Editing a minibinder against a beetle dynein light chain

The target is dynein axonemal light chain 1-like isoform X1 from the small hive beetle, Aethina tumida; the sequence used may be just one domain of it. The binding site is a face of strands, bearing residues such as isoleucine, serine and tryptophan, bordered by loops with several aromatic side chains. All structures and binding outcomes here are computed, and none is measured.

Target sequence: MELLEYLRYSNFWWSFWWLLIEPHMKISDMPKTTTIKDAIKKWEEANKKKISEAKAVGFQFQWPPIDRMDNSLSALVNCCILSLSANMIEKIAGVSSLKNLRILSLSKNYIKSFSGLEALGDTLEQLWLSYNFIEKLRGAQVLRKLKVLHINNNLIKEWSEFMKLTELSHLEELSFFGNPLYENYEESAWEAEVTKRLPNLKILDFESLTKV

Starting binder, 67 residues: MRELLEFLIDNFDDEDENSLYYISRLIEIYLNDDESYRELKEMAKETKNSEVKMEIRMQLRFYKAER

In silico complex, binder last:
Amino acid sequence: MELLEYLRYSNFWWSFWWLLIEPHMKISDMPKTTTIKDAIKKWEEANKKKISEAKAVGFQFQWPPIDRMDNSLSALVNCCILSLSANMIEKIAGVSSLKNLRILSLSKNYIKSFSGLEALGDTLEQLWLSYNFIEKLRGAQVLRKLKVLHINNNLIKEWSEFMKLTELSHLEELSFFGNPLYENYEESAWEAEVTKRLPNLKILDFESLTKV
Amino acid sequence: MRELLEFLIDNFDDEDENSLYYISRLIEIYLNDDESYRELKEMAKETKNSEVKMEIRMQLRFYKAER
Repeated sequence: MELLEYLRYSNFWWSFWWLLIEPHMKISDMPKTTTIKDAIKKWEEANKKKISEAKAVGFQFQWPPIDRMDNSLSALVNCCILSLSANMIEKIAGVSSLKNLRILSLSKNYIKSFSGLEALGDTLEQLWLSYNFIEKLRGAQVLRKLKVLHINNNLIKEWSEFMKLTELSHLEELSFFGNPLYENYEESAWEAEVTKRLPNLKILDFESLTKV
Repeated sequence: MRELLEFLIDNFDDEDENSLYYISRLIEIYLNDDESYRELKEMAKETKNSEVKMEIRMQLRFYKAER
């Protein structure tokens, strides 16, 4: 059955479909990115409701990709769970109005720092930043309620940076494999080194640390 | 539909940029009741690939938040 080939070509056909819908549009006039405002419009058309009513909003895998977070996110007044995964975002911004946000995914983007999360410090419980370009953890300490951090496959290479995670007093789950620091250790040695520094951690790299 | 999802997960290619996209879109269709929720929850435990595991987990949270 050729369904898998159909799925493989869907992304390609989406690009050509743009040209058919707007016959006056030139290739040079095709949008190169999706704005948050554009994503909201598409979401409301697809879901037949206002985004202000949504408790969970997924903007993952936008095509064209989202490259900027901005204050258009303020429309998500009731949102508890927001995904912006698999886009081209470089900087975290525009989150100051997300008073109800508890879970934020920014995995598979181009993010280099924790800057921009200050407004979420008293409410955010989970932050997913896997597959980004983060070298420094400065700024993570503002997330006073954080229970889950996924930061595997970033660029963290020093224990002095890792130790900043000790300021996250509620942290229960961490994924960290695929960082340069992790690559220096065998798996059992890695677990031991993390446990020494984060003795209250319950889950490391998707494996339970709880023992009898 | 389950068989196709299992096939895509079993054949996940981290070098193919579309591999996770197809899985994500198929999960959106497949996840429509408590039975499929429980099945995906078990699939997330069993899969070794962290990208697929994390995608399933996020989709399960979207399901729960709207129910």

The binder lays its fourth helix across the strands, while Leu20, Tyr21 and Ser24 of its second helix meet the target's Phe61. Each mutant is made from the best design so far and compared with it. Edits always name binder residues.

Phe62, in the fourth helix, rests on the target's Ala56, Val57, Gly58, Ile81 and Ser83. What does adding a hydroxyl with Phe62Tyr do?

Result: The modelled interaction gets weaker, and the binder has no reliable pose. This mostly nonpolar patch probably suits a plain ring better than one with a polar tip.

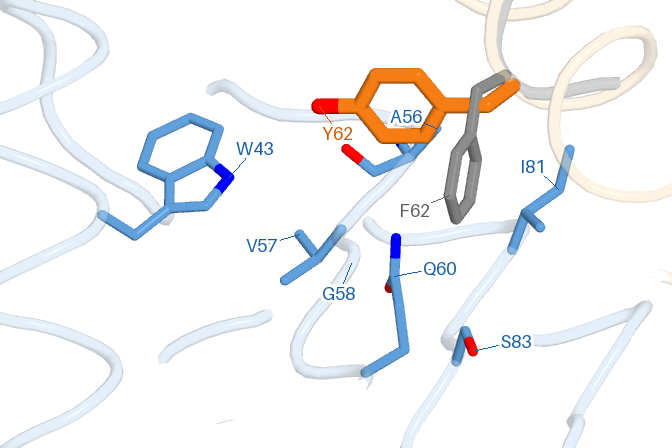
Phe62Tyr, laid onto the earlier pose near target Ala56, Val57, Gly58 and Ile81, with the old side chain gray, the new one orange and target residues blue. These views use one predicted model apiece and draw its polar contacts as dashes; the text goes by what most predictions agree on, which may be fewer bonds.

Lys53, on the same helix, lies against the target's Phe206. How does the branched hydrocarbon of Lys53Ile fare?

Result: The modelled interaction is about the same. Ile53 also touches Phe206, suggesting that either carbon chain can serve.

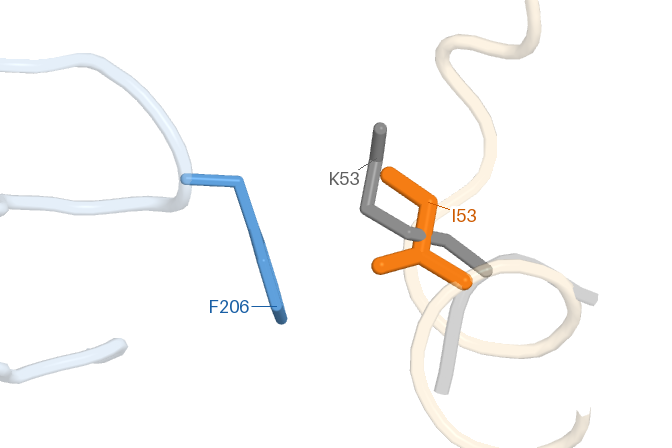
Lys53Ile beside target Phe206.

Phe7, in the first helix, makes no lasting contact with the target. Does Phe7Met matter?

Result: Little changes in the modelled interaction. Met7 also stays clear of the target, which probably explains why.

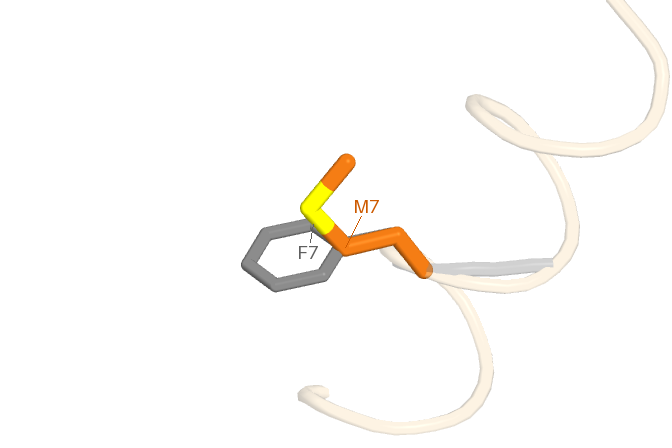
Phe7Met, with the old binder laid onto the new pose and no target residue close enough to draw.

Lys53 and Arg57 both touch the target's Phe206, and Arg57 forms a salt bridge with target Glu173. What happens with Lys53Leu/Arg57His?

Result: This mutant weakens the modelled interaction. Both new residues touch Phe206 and His57 also meets target Trp128, but the salt bridge is gone. That loss might contribute, though the two edits cannot be judged separately.

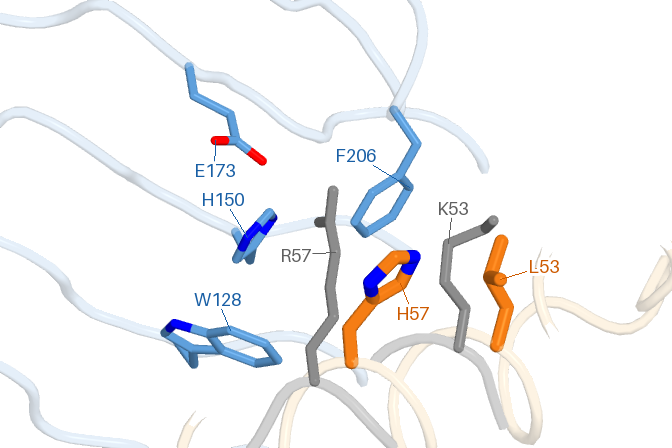
Lys53Leu/Arg57His among target Trp128, His150, Glu173 and Phe206.

Ala65, near the end of the fourth helix, only grazes the target's Lys55, Ala56 and Ile81. What follows from removing its methyl group with Ala65Gly?

Result: The modelled interaction weakens, and no pose can be assigned with confidence. Glycine favors helices less than alanine does, so it may loosen the turn that holds binder Phe62.

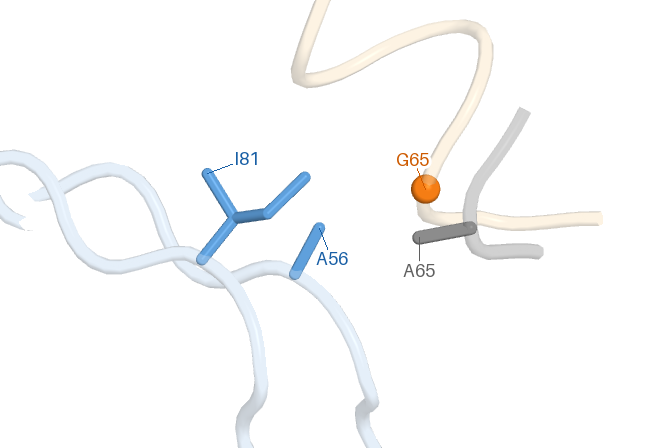
Ala65Gly near target Ala56 and Ile81.

Return to Phe62, on the target patch around Val57 and Ile81. How does the long, charged side chain of Phe62Arg compare?

Result: The modelled interaction gets far weaker, with no dependable pose. The patch offers no acidic partner, and burying a charge there would likely cost more than burying tyrosine's hydroxyl.

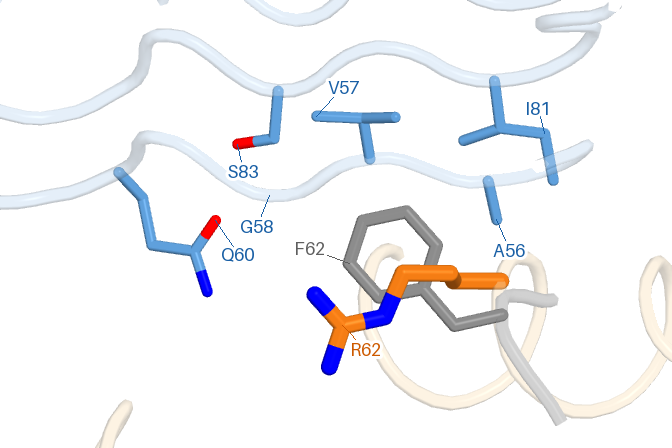
Phe62Arg near target Ala56, Val57, Gly58, Ile81 and Ser83.

The binder's Arg61, also in the fourth helix, brushes the target's Ile81, Ile103, Gln126 and Trp128. What does Arg61Leu do?

Result: The modelled interaction gets far stronger, and this mutant becomes the best design so far. Leu61 settles against Ile103 and Trp128, and binder Met58 gains contact with target Ser83. A compact hydrophobic side chain apparently covers this greasy surface better than a flexible, charged one.

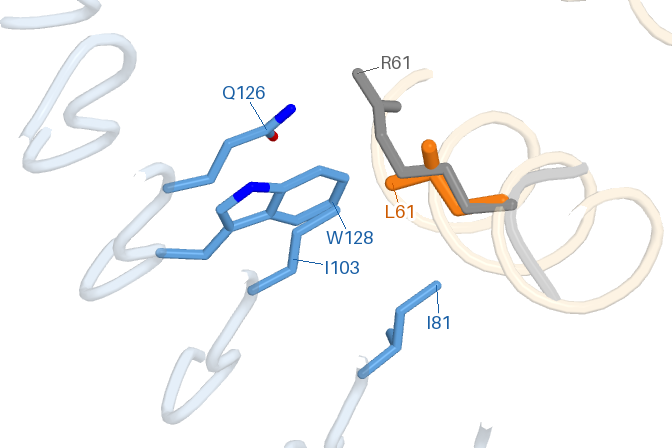
Arg61Leu among target Ile81, Ile103, Gln126 and Trp128.

Glu66, at the tip of that helix, lightly touches the target's Lys49, Lys55 and Ala56. What comes of reversing its charge with Glu66Arg?

Result: A weaker modelled interaction follows. Arg66 holds no steady contact, although binder Ile29 now touches target Tyr6. The two lysines plausibly favor an acidic neighbor over a basic one.

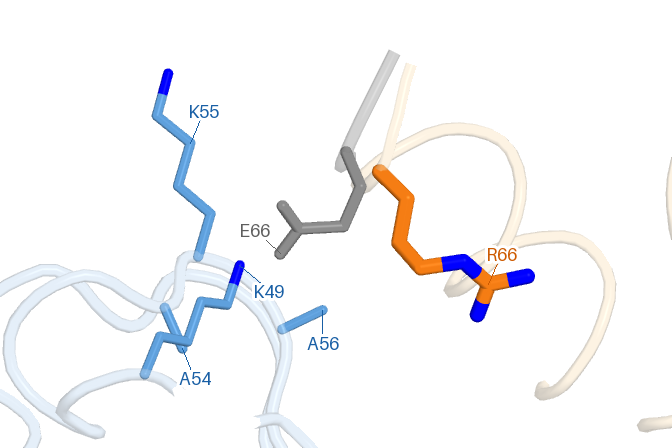
Glu66Arg near target Lys49, Ala54, Lys55 and Ala56.

Asp14 sits in a loop without regular target contact, while Met54, in the fourth helix, lies on the target's Trp128, Ser130, His150 and Phe206. How does Asp14Ser/Met54Glu fare?

Result: The modelled interaction gets stronger, and both edits are carried forward. Glu54 hydrogen-bonds to target Ser107, Ser130 and His150 while still touching Trp128 and Phe206. Ser14 makes no lasting contact, and binder Ser50 loses its hydrogen bond to target Tyr131. A carboxylate seems well matched to this cluster of donors, but neither edit is tested alone.

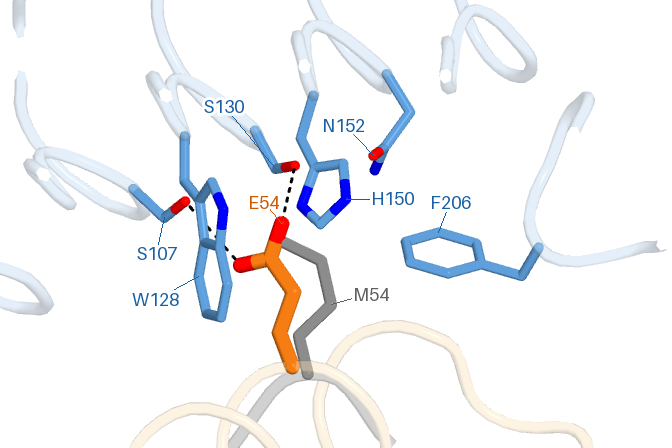
Met54Glu among target Ser107, Trp128, Ser130, His150 and Phe206.

Glu51, a turn earlier, forms a salt bridge with the target's Lys108 and leans on target Tyr131. What if Glu51Phe puts a ring there?

Result: The modelled interaction stays about level, though the pose shifts. Phe51 touches the target's Phe61, Ser85, Ser107, Lys108 and Tyr131. Binder Ser50 gains hydrogen bonds to target Tyr131 and Asn152, and binder Glu55 gains one to target Gln60, while binder Glu54 leaves target Phe206. These gains may simply offset the losses, salt bridge included.

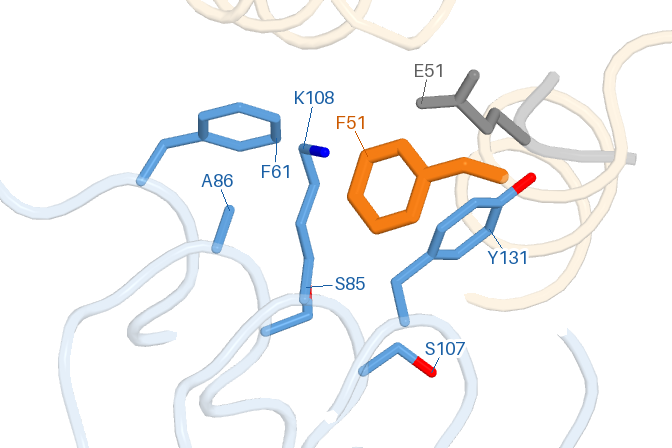
Glu51Phe among target Phe61, Ser85, Ser107, Lys108 and Tyr131.

Arg57 still pairs with the target's Glu173. What is the effect of Arg57Leu?

Result: No clear change appears in the modelled interaction. Leu57 rests on target Trp128, and binder Ser50 regains its bond to target Tyr131, while binder Ser50 and Glu54 both lose target Phe206. The salt bridge seems replaceable, so its loss alone is a doubtful explanation for Lys53Leu/Arg57His.

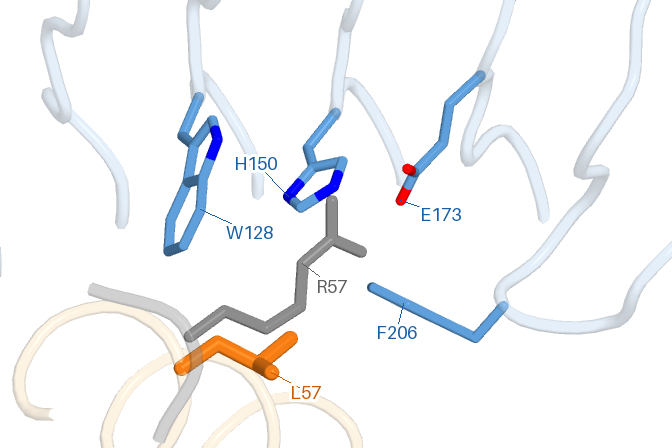
Arg57Leu among target Trp128, His150, Glu173 and Phe206.

Tyr22, in the second helix, just reaches the target's Trp13. What does Tyr22Gln change?

Result: The modelled interaction holds roughly steady. Gln22 has no persistent contact, so the ring's light touch probably adds little.

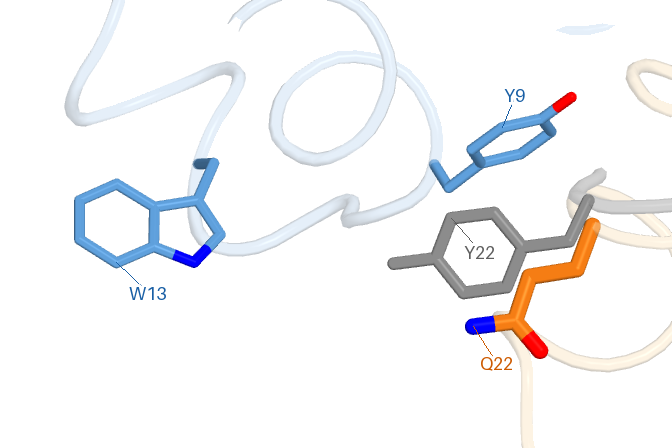
Tyr22Gln near target Tyr9 and Trp13.

Asn49, in the loop just before the fourth helix, has no steady contact with the target. Does Asn49Ala make a difference?

Result: The modelled interaction strengthens, making this the best design so far. Ala49 has no steady contact either, but binder Glu51 now packs against target Lys108 and hydrogen-bonds to target Tyr131. The effect is presumably indirect, perhaps a change in how the start of the helix sits.

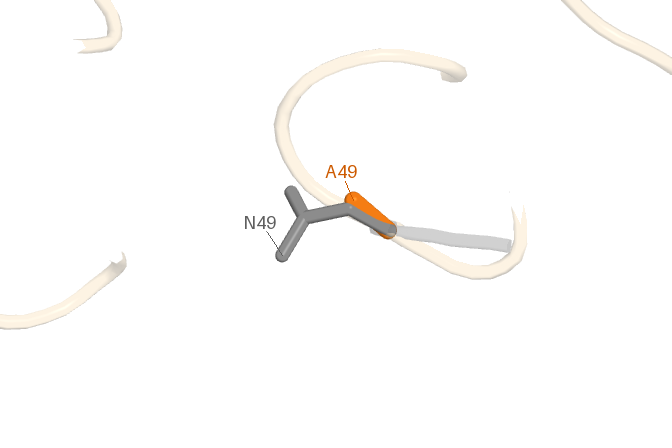
Asn49Ala, with no target residue close enough to draw.

Glu28, in the second helix, skims the target's Gln60. How does the charge reversal Glu28Lys play out?

Result: The modelled interaction is essentially unchanged. Lys28 keeps no regular contact. Binder Glu55 gains a hydrogen bond to Gln60 while binder Glu51 loses its packing and salt bridge with target Lys108, changes that may cancel.

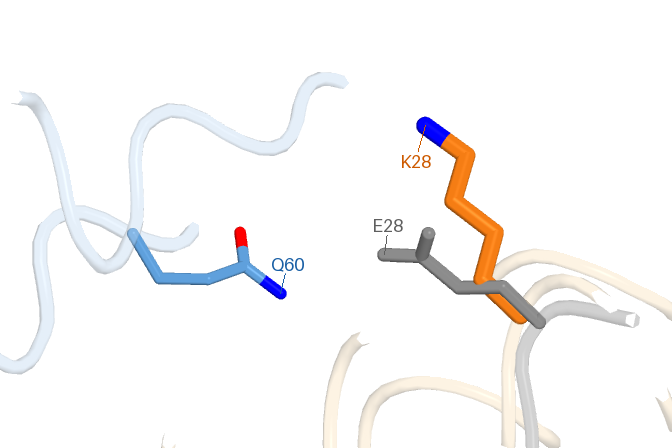
Glu28Lys near target Gln60.

Tyr21 leans on the target's Phe61, and binder Phe62 covers target Ala56, Val57, Gly58 and Ile81. What does Tyr21Met/Phe62Trp bring?

Result: The modelled interaction gets weaker, even though both residues keep their partners and add more. Met21 reaches target Asn11 and Phe12, and Trp62 reaches target Gln60 and Ser83. A poor fit for the larger ring would agree with the other edits at position 62, but Met21 could also be responsible.

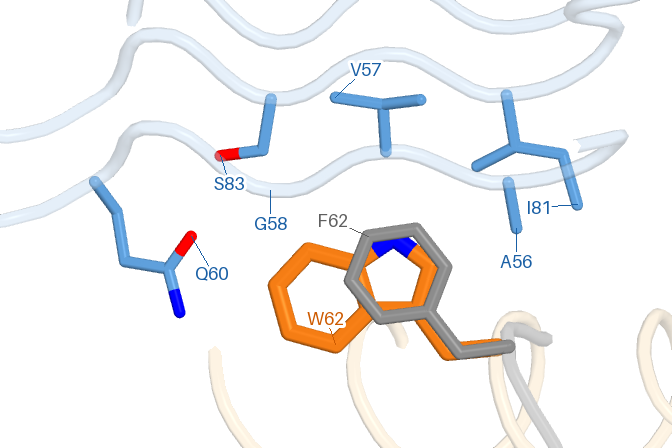
Phe62Trp among target Ala56, Val57, Gly58, Gln60, Ile81 and Ser83.

Glu17, early in the second helix, has no lasting target partner. What happens when Glu17Gln removes its charge?

Result: The modelled interaction remains much as it was. Gln17 finds no partner either, so this charge appears unimportant.

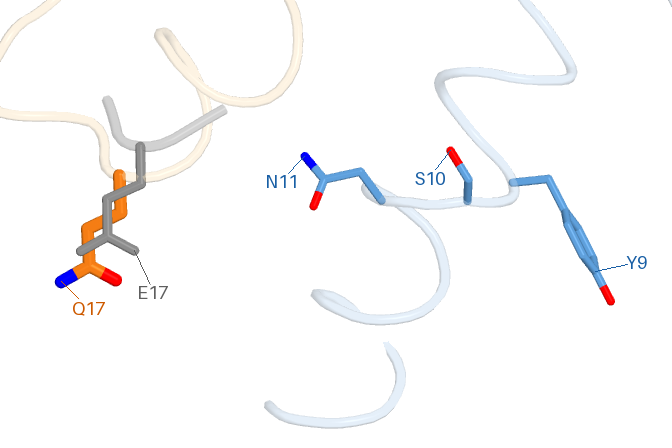
Glu17Gln near target Tyr9, Ser10 and Asn11.

Ser50, at the start of the fourth helix, touches the target's Phe177 and Phe206; Arg57 rests on target Trp128 and pairs with target Glu173. What is the outcome of Ser50Arg/Arg57Phe?

Result: The modelled interaction becomes far weaker. Arg50 touches target Phe177 and Asp205, hydrogen-bonds to target Tyr182 and the Asp205 backbone, and forms a salt bridge with target Glu187. Phe57 touches only Phe206, and binder Met58 gains target Ser105. However, binder Glu51 loses its packing on target Lys108 and its bond to target Tyr131, and binder Glu54 stops packing on target His150. The bulkier pair may unseat the helix, though neither edit can be singled out.

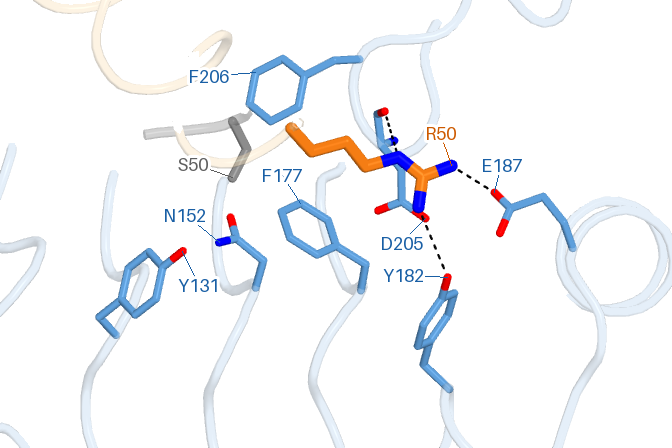
Ser50Arg among target Phe177, Tyr182, Glu187, Asp205 and Phe206.

Tyr21 still lies against the target's Phe61. How does the larger ring of Tyr21Trp fare?

Result: The modelled interaction is about as strong as before. Trp21 keeps Phe61 and adds target Leu7, Ser10 and Phe12. The contacts do not explain why this brings no gain.

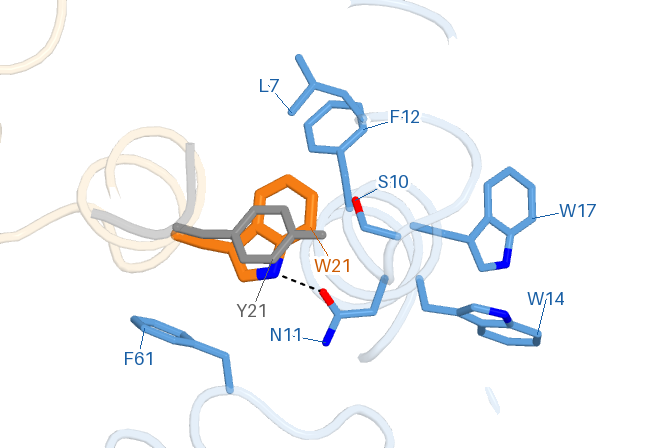
Tyr21Trp among target Leu7, Ser10, Phe12 and Phe61.

The best design overall carries Asp14Ser/Asn49Ala/Met54Glu/Arg61Leu. Its modelled interaction is far stronger than the starting binder's, and its interface is predicted with confidence.

Final sequence: MRELLEFLIDNFDSEDENSLYYISRLIEIYLNDDESYRELKEMAKETKASEVKEEIRMQLLFYKAER

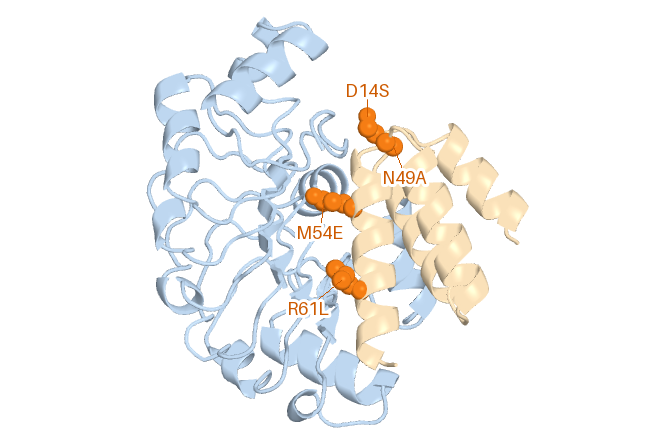
The final complex, with the target pale blue, the binder pale orange and the side chains that differ from the start as orange spheres.

What does this target want from a binder? The predictions favor a fourth helix with hydrophobic side chains toward its end: Leu61 on target Ile103 and Trp128, Phe62 on the target patch around Val57 and Ile81, and Met58, never varied, on target Ile81, Ser83 and Trp128. Earlier in the helix they favor polar matches, with Glu54 bonding to target Ser107, Ser130 and His150, and Glu51 meeting target Lys108 and Tyr131, although phenylalanine does about as well at 51. Alanine is preferred to asparagine just before the helix, at 49.

Binder position 53 accepts lysine or isoleucine, and 57 accepts arginine or leucine. The second helix covers the target's Phe61, with tyrosine or tryptophan at binder position 21. The predictions argue against tyrosine and especially arginine at 62, arginine at 61 or 66, and glycine at 65. They also disfavor Lys53Leu/Arg57His, Tyr21Met/Phe62Trp and, most of these pairs, Ser50Arg/Arg57Phe, where new contacts do not add up to a stronger modelled interaction.